# Nanobody variants against an archaeal S-adenosylmethionine decarboxylase

The target is S-adenosylmethionine decarboxylase proenzyme from Archaea.

Target sequence: MRGARELGRHIIAEFIGCPREILDDVELLRNLLIEAANRAGSQVVTETFFKFRPQGVSGVVVIKESHLSVHTWPEYGYAAIDIFTCGSNVDPWKAYGFLRERLKPSHVSVIEVRRGVDVGGKQRQ

Starting nanobody, numbered sequentially along the chain: QLQLVESGGGLVQAGGSMRLSCAASRNTEDPLMGWHRQAPGKQRELVAKIYYSYPRYADSVKGRFTISRDNTKNTVYLQMNSLKVEDTAVYYCAARDPNSDKIYWGQGTQVTVSS

The predicted pose of the binder on its target:
């Protein structure tokens, strides 16, 4: 068996203390997520975003073999962020860094989860 | 305190073009800057704003106005093309404080579009 490898890398992030106006701007968030995907080295396939009443945005950008997503609560200055990427030439931490810079959270909590570790099985003798 | 100084307003014929400038007295920490306008007897309304390199426009000016910025000069611009009489207003530059809801306003510059 080759050394352990993952199929994907999944960053789950809490962005706390973001400016409320930018978290309620669906067009801005769409543009930011698309740019984040590009900076990770991904190719955007499609996207869908929805603006809630009275406030808040939920959106997904589908990239080649994965996605990025955001869900915002402007009333709390909070964004829930998912960055799931596949392939060794894609770096989800570049997408994370871009979004942190642009959404300006005052506090973040972030983890990376390796997905699909060794699901291809082992060769039998 | 942060001061914003607008320039470039004046009289222009309908269909014409004009460029407004807004110079900030110092580098702002908030990348959000924009233009608002107030016509006689009306409330001040957003015209365009820019966050980093991402512009947004009011529906009434989309395709005719372009906002841009030059961070080396702490300056934001509004290029106004295909001007209409209804664009007549005082145009105000605005910048937002990232740590509060405080908005800094310029003194305004008059734009008058004649038919």
């Amino acid at each position: 068996m080759r050394g352990a490898r993952e199929l994907g890398r999944h960053i789950i992030a809490e962005f706390i203390g973001c400016p409320r106006e930018i978290l309620d701007d669906v067009e801005l968030l769409r543009n930011l997520l698309i740019e984040a995907a590009n900076r990770a080295g991904s190719q955007v396939v499609t996207e869908t975003f929805f603006k809630f009443r009275p406030q808040g945005v939920s959106g997904v950008v589908v990239i080649k073999e994965s996605h990025l997503s955001v869900h915002t609560w402007p009333e709390y200055g909070y964004a829930a962020i998912d960055i799931f990427t596949c392939g060794s030439n894609v770096d989800p931490w570049k997408a994370y860094g871009f979004l942190r810079e642009r959404l300006k959270p005052s506090h973040v909590s972030v983890i990376e989860v390796r997905r699909g570790v060794d699901v291809g099985g082992k060769q039998r003798q | 305190q942060l001061q914003l100084v607008e320039s470039g307003g004046g009289l222009v014929q309908a269909g014409g073009s004009m460029r407004l400038s807004c110079a900030a007295s110092r580098n702002t920490e908030d990348p959000l800057m924009g233009w608002h306008r107030q016509a006689p007897g009306k409330q001040r309304e957003l015209v365009a704003k820019i966050y980093y390199s991402y512009p947004r426009y009011a529906d009434s000016v989309k395709g005719r106005f372009t906002i841009s910025r030059d961070n080396t000069k702490n300056t934001v611009y509004l290029q106004m093309n295909s001007l209409k009489v209804e664009d007549t207003a005082v145009y105000y530059c605005a910048a937002r404080d990232p740590n509060s809801d405080k908005i800094y306003w310029g003194q305004g510059t008059q734009v008058t579009v004649s038919s």

All structures and binding outcomes described here are computed, not measured.

## P31->A and Y54->R

What happens when the binder takes P31->A in CDR1 and Y54->R in CDR2? The variant scores below the starting design, which remains the reference. In that design, P31 rests against target K104, and Y54 lies on the target's helical residues L28, N31 and L32. The variant cannot be placed reliably, so its contacts are unknown, and either mutation could be responsible.

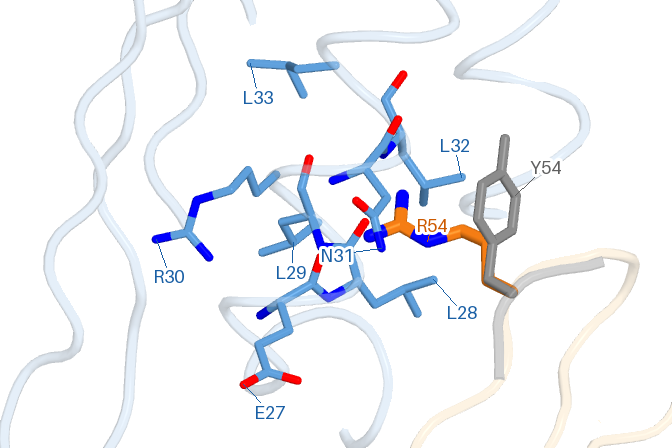
Y54->R, overlaid on the reference pose, with the old side chain gray, the new one orange and target residues including L28, N31 and L32 blue. Only one of the repeated predictions is pictured each time, with dashes for its possible hydrogen bonds; some don't hold up in repeat predictions, and the text doesn't count them.

## Y51->K

How does lysine fare at binder position 51 in CDR2? Y51->K underperforms in silico and is dropped. The tyrosine sits against target I22, L28 and R102 and hydrogen-bonds to the R102 backbone. No dependable binding mode emerges with lysine, whose flexible, charged chain is probably a poor substitute for a ring beside nonpolar residues.

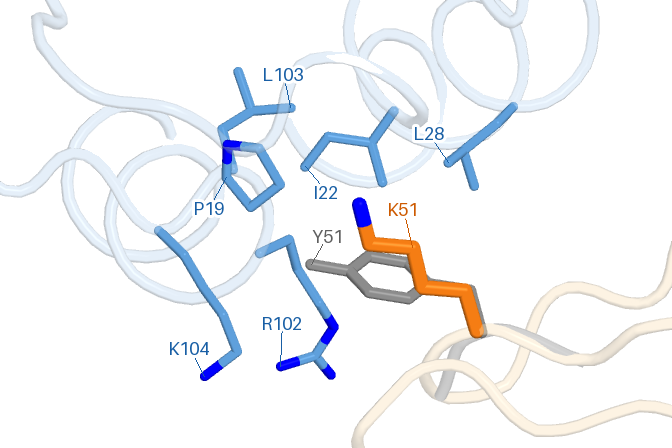
Y51->K, overlaid on the reference pose, near target I22, L28 and R102.

## L32->N and R56->H

What follows from pairing L32->N in CDR1 with R56->H in CDR2? The variant scores about level with the reference, which is kept. Binder residue 32 only grazes target E21, whether leucine or asparagine. Binder R56 forms salt bridges with target D25 and E27, while histidine makes no lasting contact. Those bridges may add little overall, unless the other mutation offsets their loss.

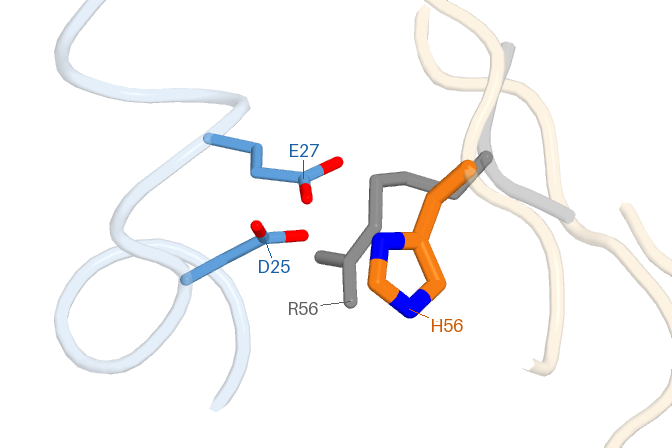
R56->H with target D25 and E27.

## Y52->D

What does an acid do at position 52 in CDR2? Y52->D is predicted to destabilize the complex, so tyrosine stays. Its ring lies against target R102 and K104, and it hydrogen-bonds to K104 and the backbone of target E101. Aspartate leaves the binder's placement uncertain. Although its charge complements the basic neighbours, it may lack the reach and surface to replace the ring.

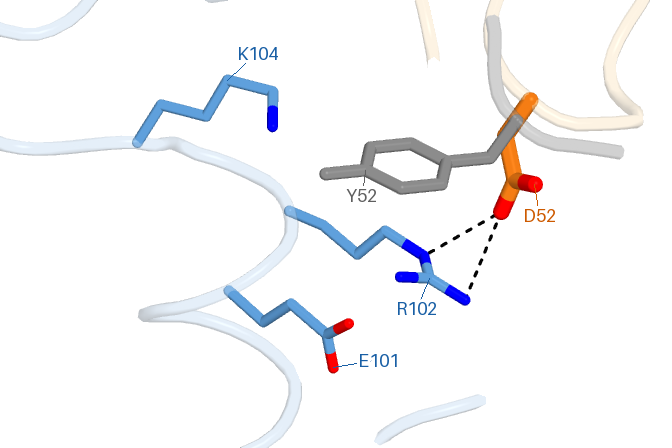
Y52->D with target E101, R102 and K104.

## Y51->I

How does a nonpolar side chain compare with the binder's Y51? Y51->I is inferior by the score and is set aside. Isoleucine could in principle suit target I22 and L28, but the variant has no trustworthy pose. With lysine also falling short, this position seems to favor tyrosine's flat shape, its hydrogen bond to the target's R102 backbone, or both.

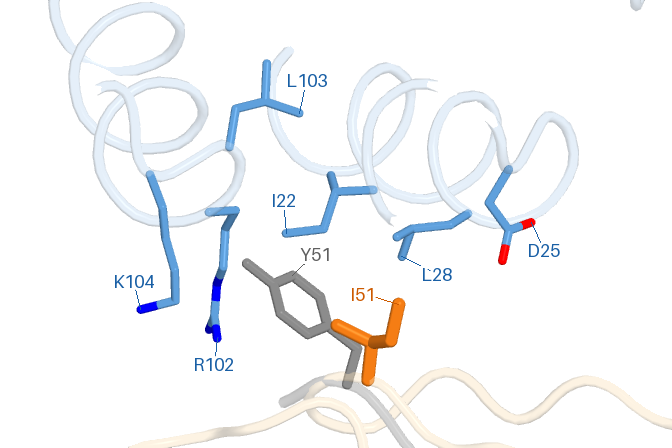
Y51->I with target I22, L28 and R102.

## Y52->T and R56->K

What if CDR2 carries both Y52->T and R56->K? The modelled interface deteriorates, and the reference stands. The variant gives up the ring that meets target R102 and K104 and alters the partner of target D25 and E27. Its own contacts cannot be established, and this comparison alone does not separate the mutations.

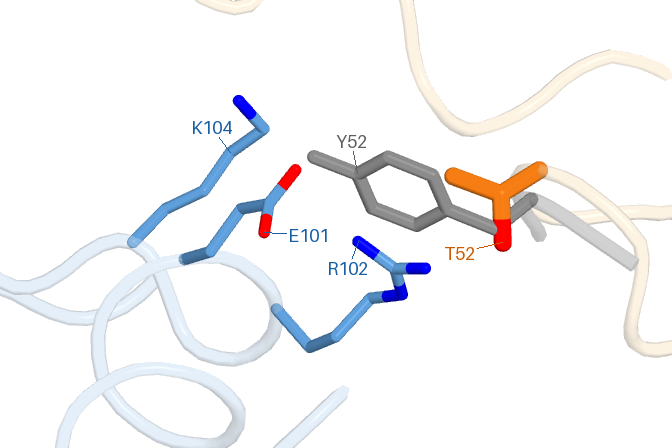
Y52->T, overlaid on the reference pose, near target E101, R102 and K104.

## R56->K

What does R56->K do alone? It outperforms the starting design in silico and becomes the reference. Lysine keeps the salt bridge to target D25, in a loop, and lets go of target E27. The contacts do not explain why that is preferable. The result does suggest that Y52->T was the costly half of the previous pair.

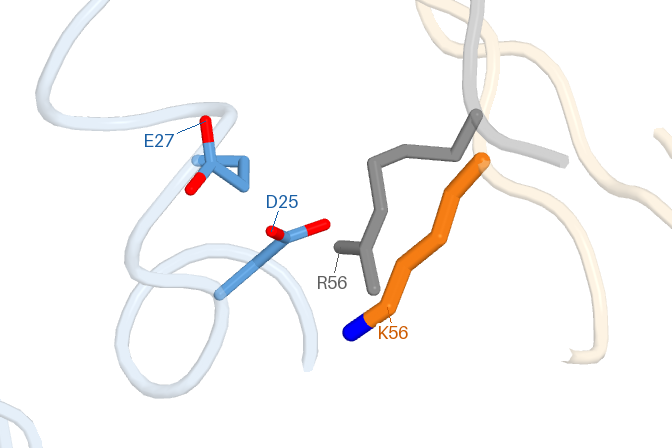
R56->K with target D25 and E27.

## L32->N and Y54->D

With K56 in place, how does the binder respond to L32->N in CDR1 and Y54->D in CDR2? It scores far below the reference, and neither mutation is kept. In the reference, Y54 covers target L28, N31 and L32 and now also hydrogen-bonds to target E35, while the binder's own L32 merely brushes target E21. The variant's pose is unresolved. An acid facing leucines and a glutamate is the likelier cause, though it is not tested alone.

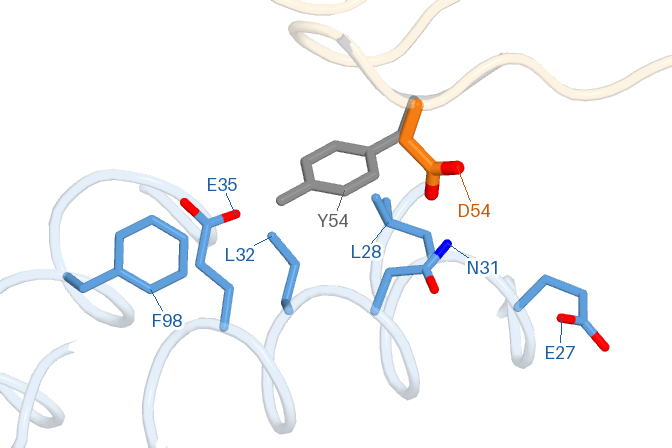
Y54->D, overlaid on the reference pose, near target L28, N31, L32 and E35.

## Y54->G

What is the effect of removing this CDR2 side chain with Y54->G? The modelled interface deteriorates sharply, so the reference holds. Glycine has no side chain to lay against target L28, N31 and L32 or to reach E35, and no reliable pose is found. Lost packing is a plausible reason, perhaps compounded by a more flexible loop.

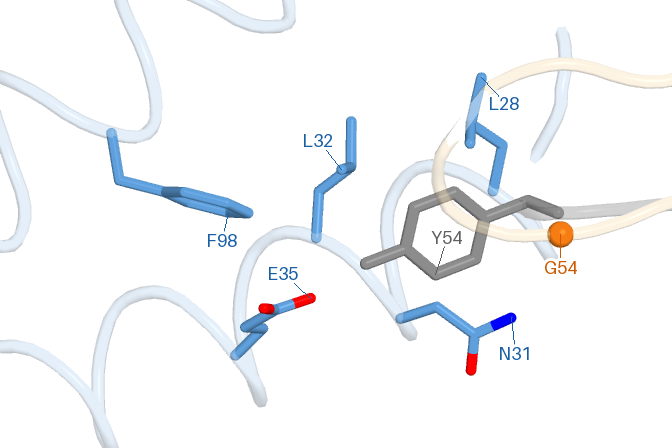
Y54->G, overlaid on the reference pose, near target L28, N31, L32 and E35.

## Y54->W

And a larger ring at the same position? Y54->W is far inferior by the score and is discarded. Tryptophan offers ample surface for the target's leucines, yet the binder cannot be positioned with confidence. Being aromatic is apparently not enough: the bulkier ring may fit the helix poorly, and it lacks tyrosine's hydroxyl.

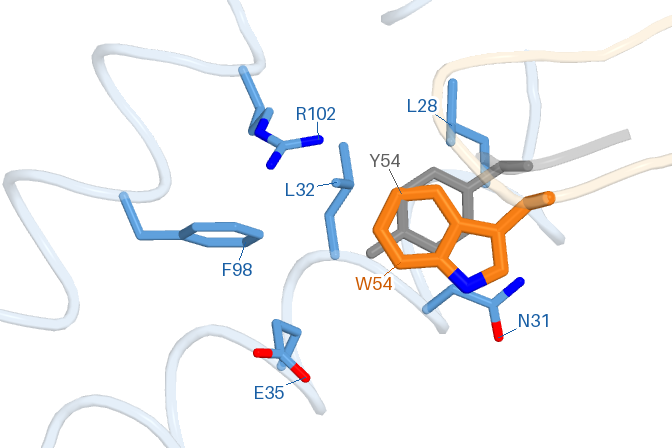
Y54->W with target L28, N31, L32, E35 and F98.

## Y54->R

How does Y54->R fare without a CDR1 mutation beside it? It is predicted to destabilize the complex greatly and is not retained. Arginine could in principle pair with target E35, but there is no credible pose to support that. A charged, flexible chain probably covers target L28 and L32 less well than tyrosine does.

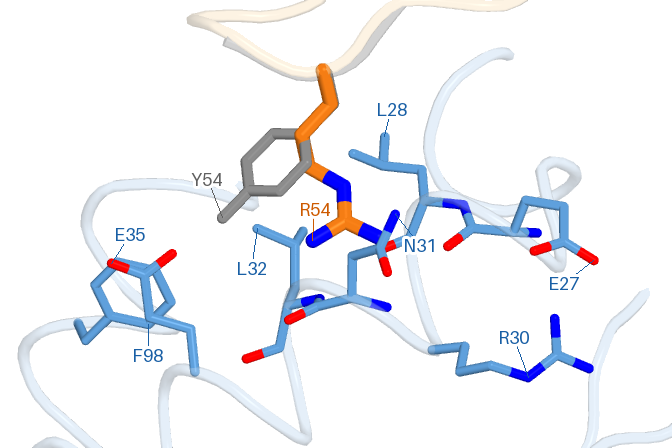
Y54->R, overlaid on the reference pose, near target L28, N31, L32 and E35.

## K56->D and R96->K

What comes of combining K56->D in CDR2 with R96->K in CDR3? The pair underperforms badly in silico, leaving the reference unchanged. Binder K56 and R96 form salt bridges with target D25 and E21 respectively, while the variant's contacts are undetermined. Aspartate may repel D25, and lysine may meet E21 less well than arginine, but the two effects cannot be separated.

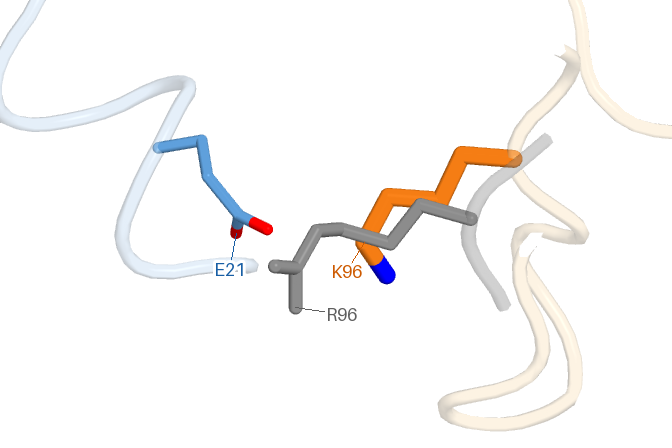
R96->K with target E21.

## P31->M and L32->Y

What happens when two CDR1 neighbours change together, as P31->M and L32->Y? The modelled interface improves greatly, and this variant, still carrying K56, becomes the reference. M31 loses proline's contact with target K104 and finds no regular partner. Y32, however, lies against target E21 and I22, where leucine only skimmed E21.

Elsewhere, binder D30 gains a salt bridge to target K104, and binder Y51 and P98 also come to rest against that lysine. The new ring may fill unused space, and removing proline may let the loop rearrange, so the credit belongs to the pair.

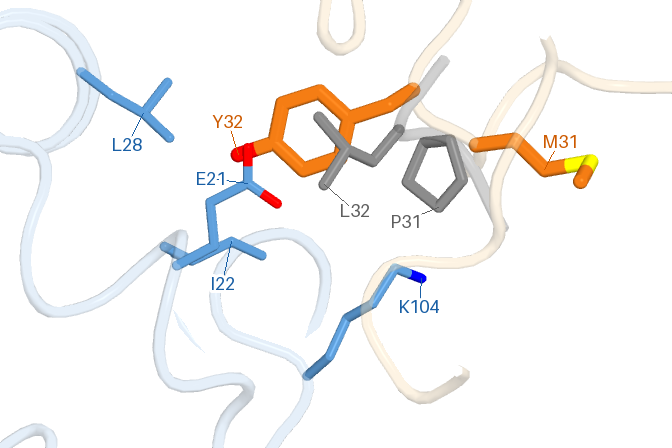
L32->Y and P31->M with target E21, I22, L28 and K104.

## Y54->L

In this new background, how does leucine serve at CDR2 position 54? Y54->L scores far below the reference and is dropped. Leucine touches the same target residues as tyrosine, L28, N31 and L32, so the contacts do not account for the gap. Taken with the other substitutions here, the result suggests a preference for tyrosine's particular shape and polar tip.

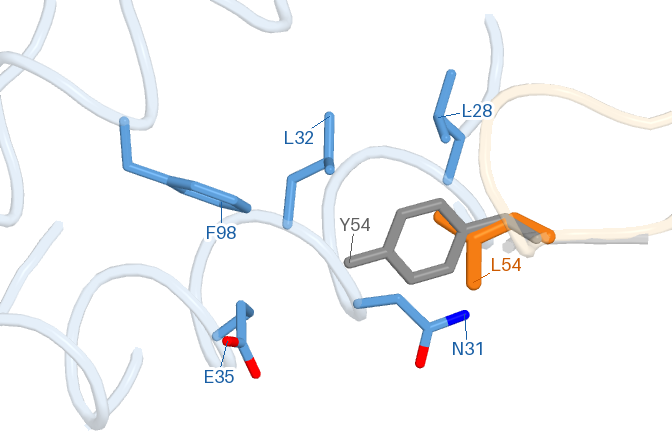
Y54->L with target L28, N31 and L32.

## R96->Y and P98->E

How do R96->Y and P98->E, both in CDR3, affect the design? Together they are predicted to destabilize the complex severely, and neither is kept. The salt bridge from binder position 96 to target E21 dwindles to a glancing contact. Binder P98 nestles against target P19, I22 and K104, whereas glutamate retains only P19. Binder D30 gains a backbone hydrogen bond with target K104, but this apparently does not compensate. Either loss could dominate.

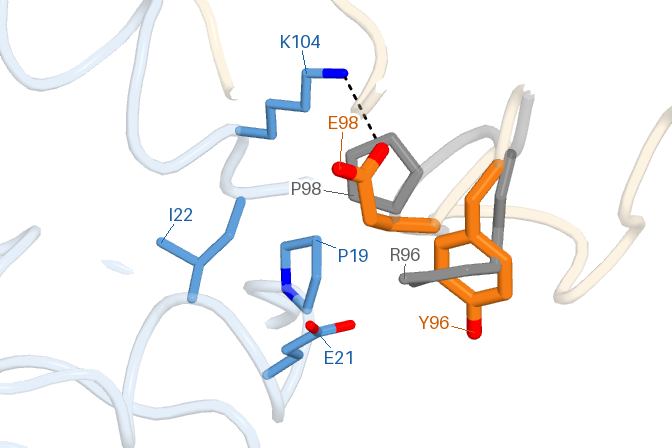
P98->E and R96->Y with target P19, E21, I22 and K104.

## S53->V and I103->T

What about S53->V in CDR2 together with I103->T in CDR3? The variant performs about the same in silico, and the reference is retained. Neither binder position holds a consistent contact with the target before or after, which probably explains the tolerance.

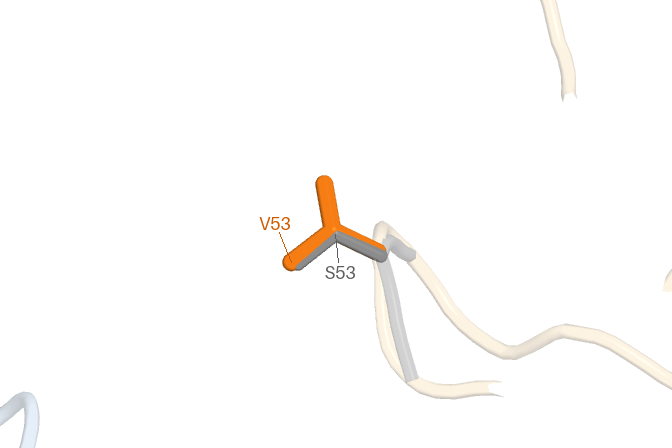
S53->V, with no target residue close enough to be drawn.

## What this target wants from a binder

The best design carries P31->M, L32->Y and R56->K. It scores far above the starting design, and its interface is predicted with moderate confidence.

Final sequence: QLQLVESGGGLVQAGGSMRLSCAASRNTEDMYMGWHRQAPGKQRELVAKIYYSYPKYADSVKGRFTISRDNTKNTVYLQMNSLKVEDTAVYYCAARDPNSDKIYWGQGTQVTVSS

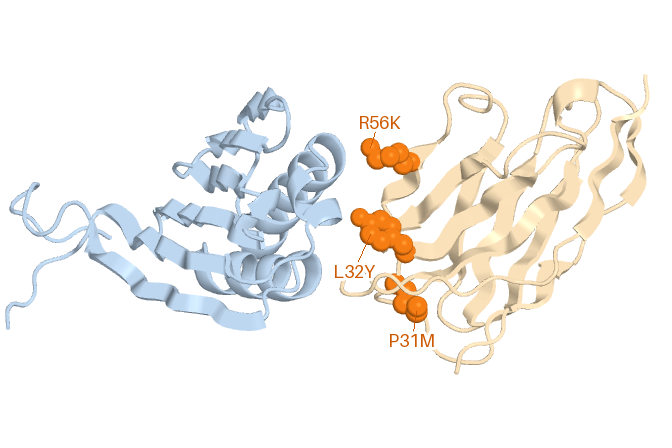
The whole final complex, with the target pale blue, the binder pale orange and the side chains that differ from the start as orange spheres.

The predictions favor a set of binder tyrosines laid against the target's helices. Y32 meets target E21 and I22, Y52 meets target R102, and Y51 contacts target I22, L28 and K104 while hydrogen-bonding to the R102 backbone. Binder Y54, on target L28, N31 and L32, looks especially selective, since glycine, leucine, tryptophan and arginine each score far below it.

Around these rings, the favored design has complementary charges: binder K49 and R96 pair with target E21, binder K56 with target D25, and binder D30 with target K104. Lysine is preferred to arginine at position 56. In CDR3, P98 provides compact nonpolar contact with target P19, I22 and K104, and binder N99 also touches P19.

The predictions argue against replacing the binder's Y51, Y52 or Y54. On the less direct evidence of paired mutations, they also disfavor an acid at position 56 and the loss of R96 or P98. Binder positions 53 and 103 appear to leave room for change.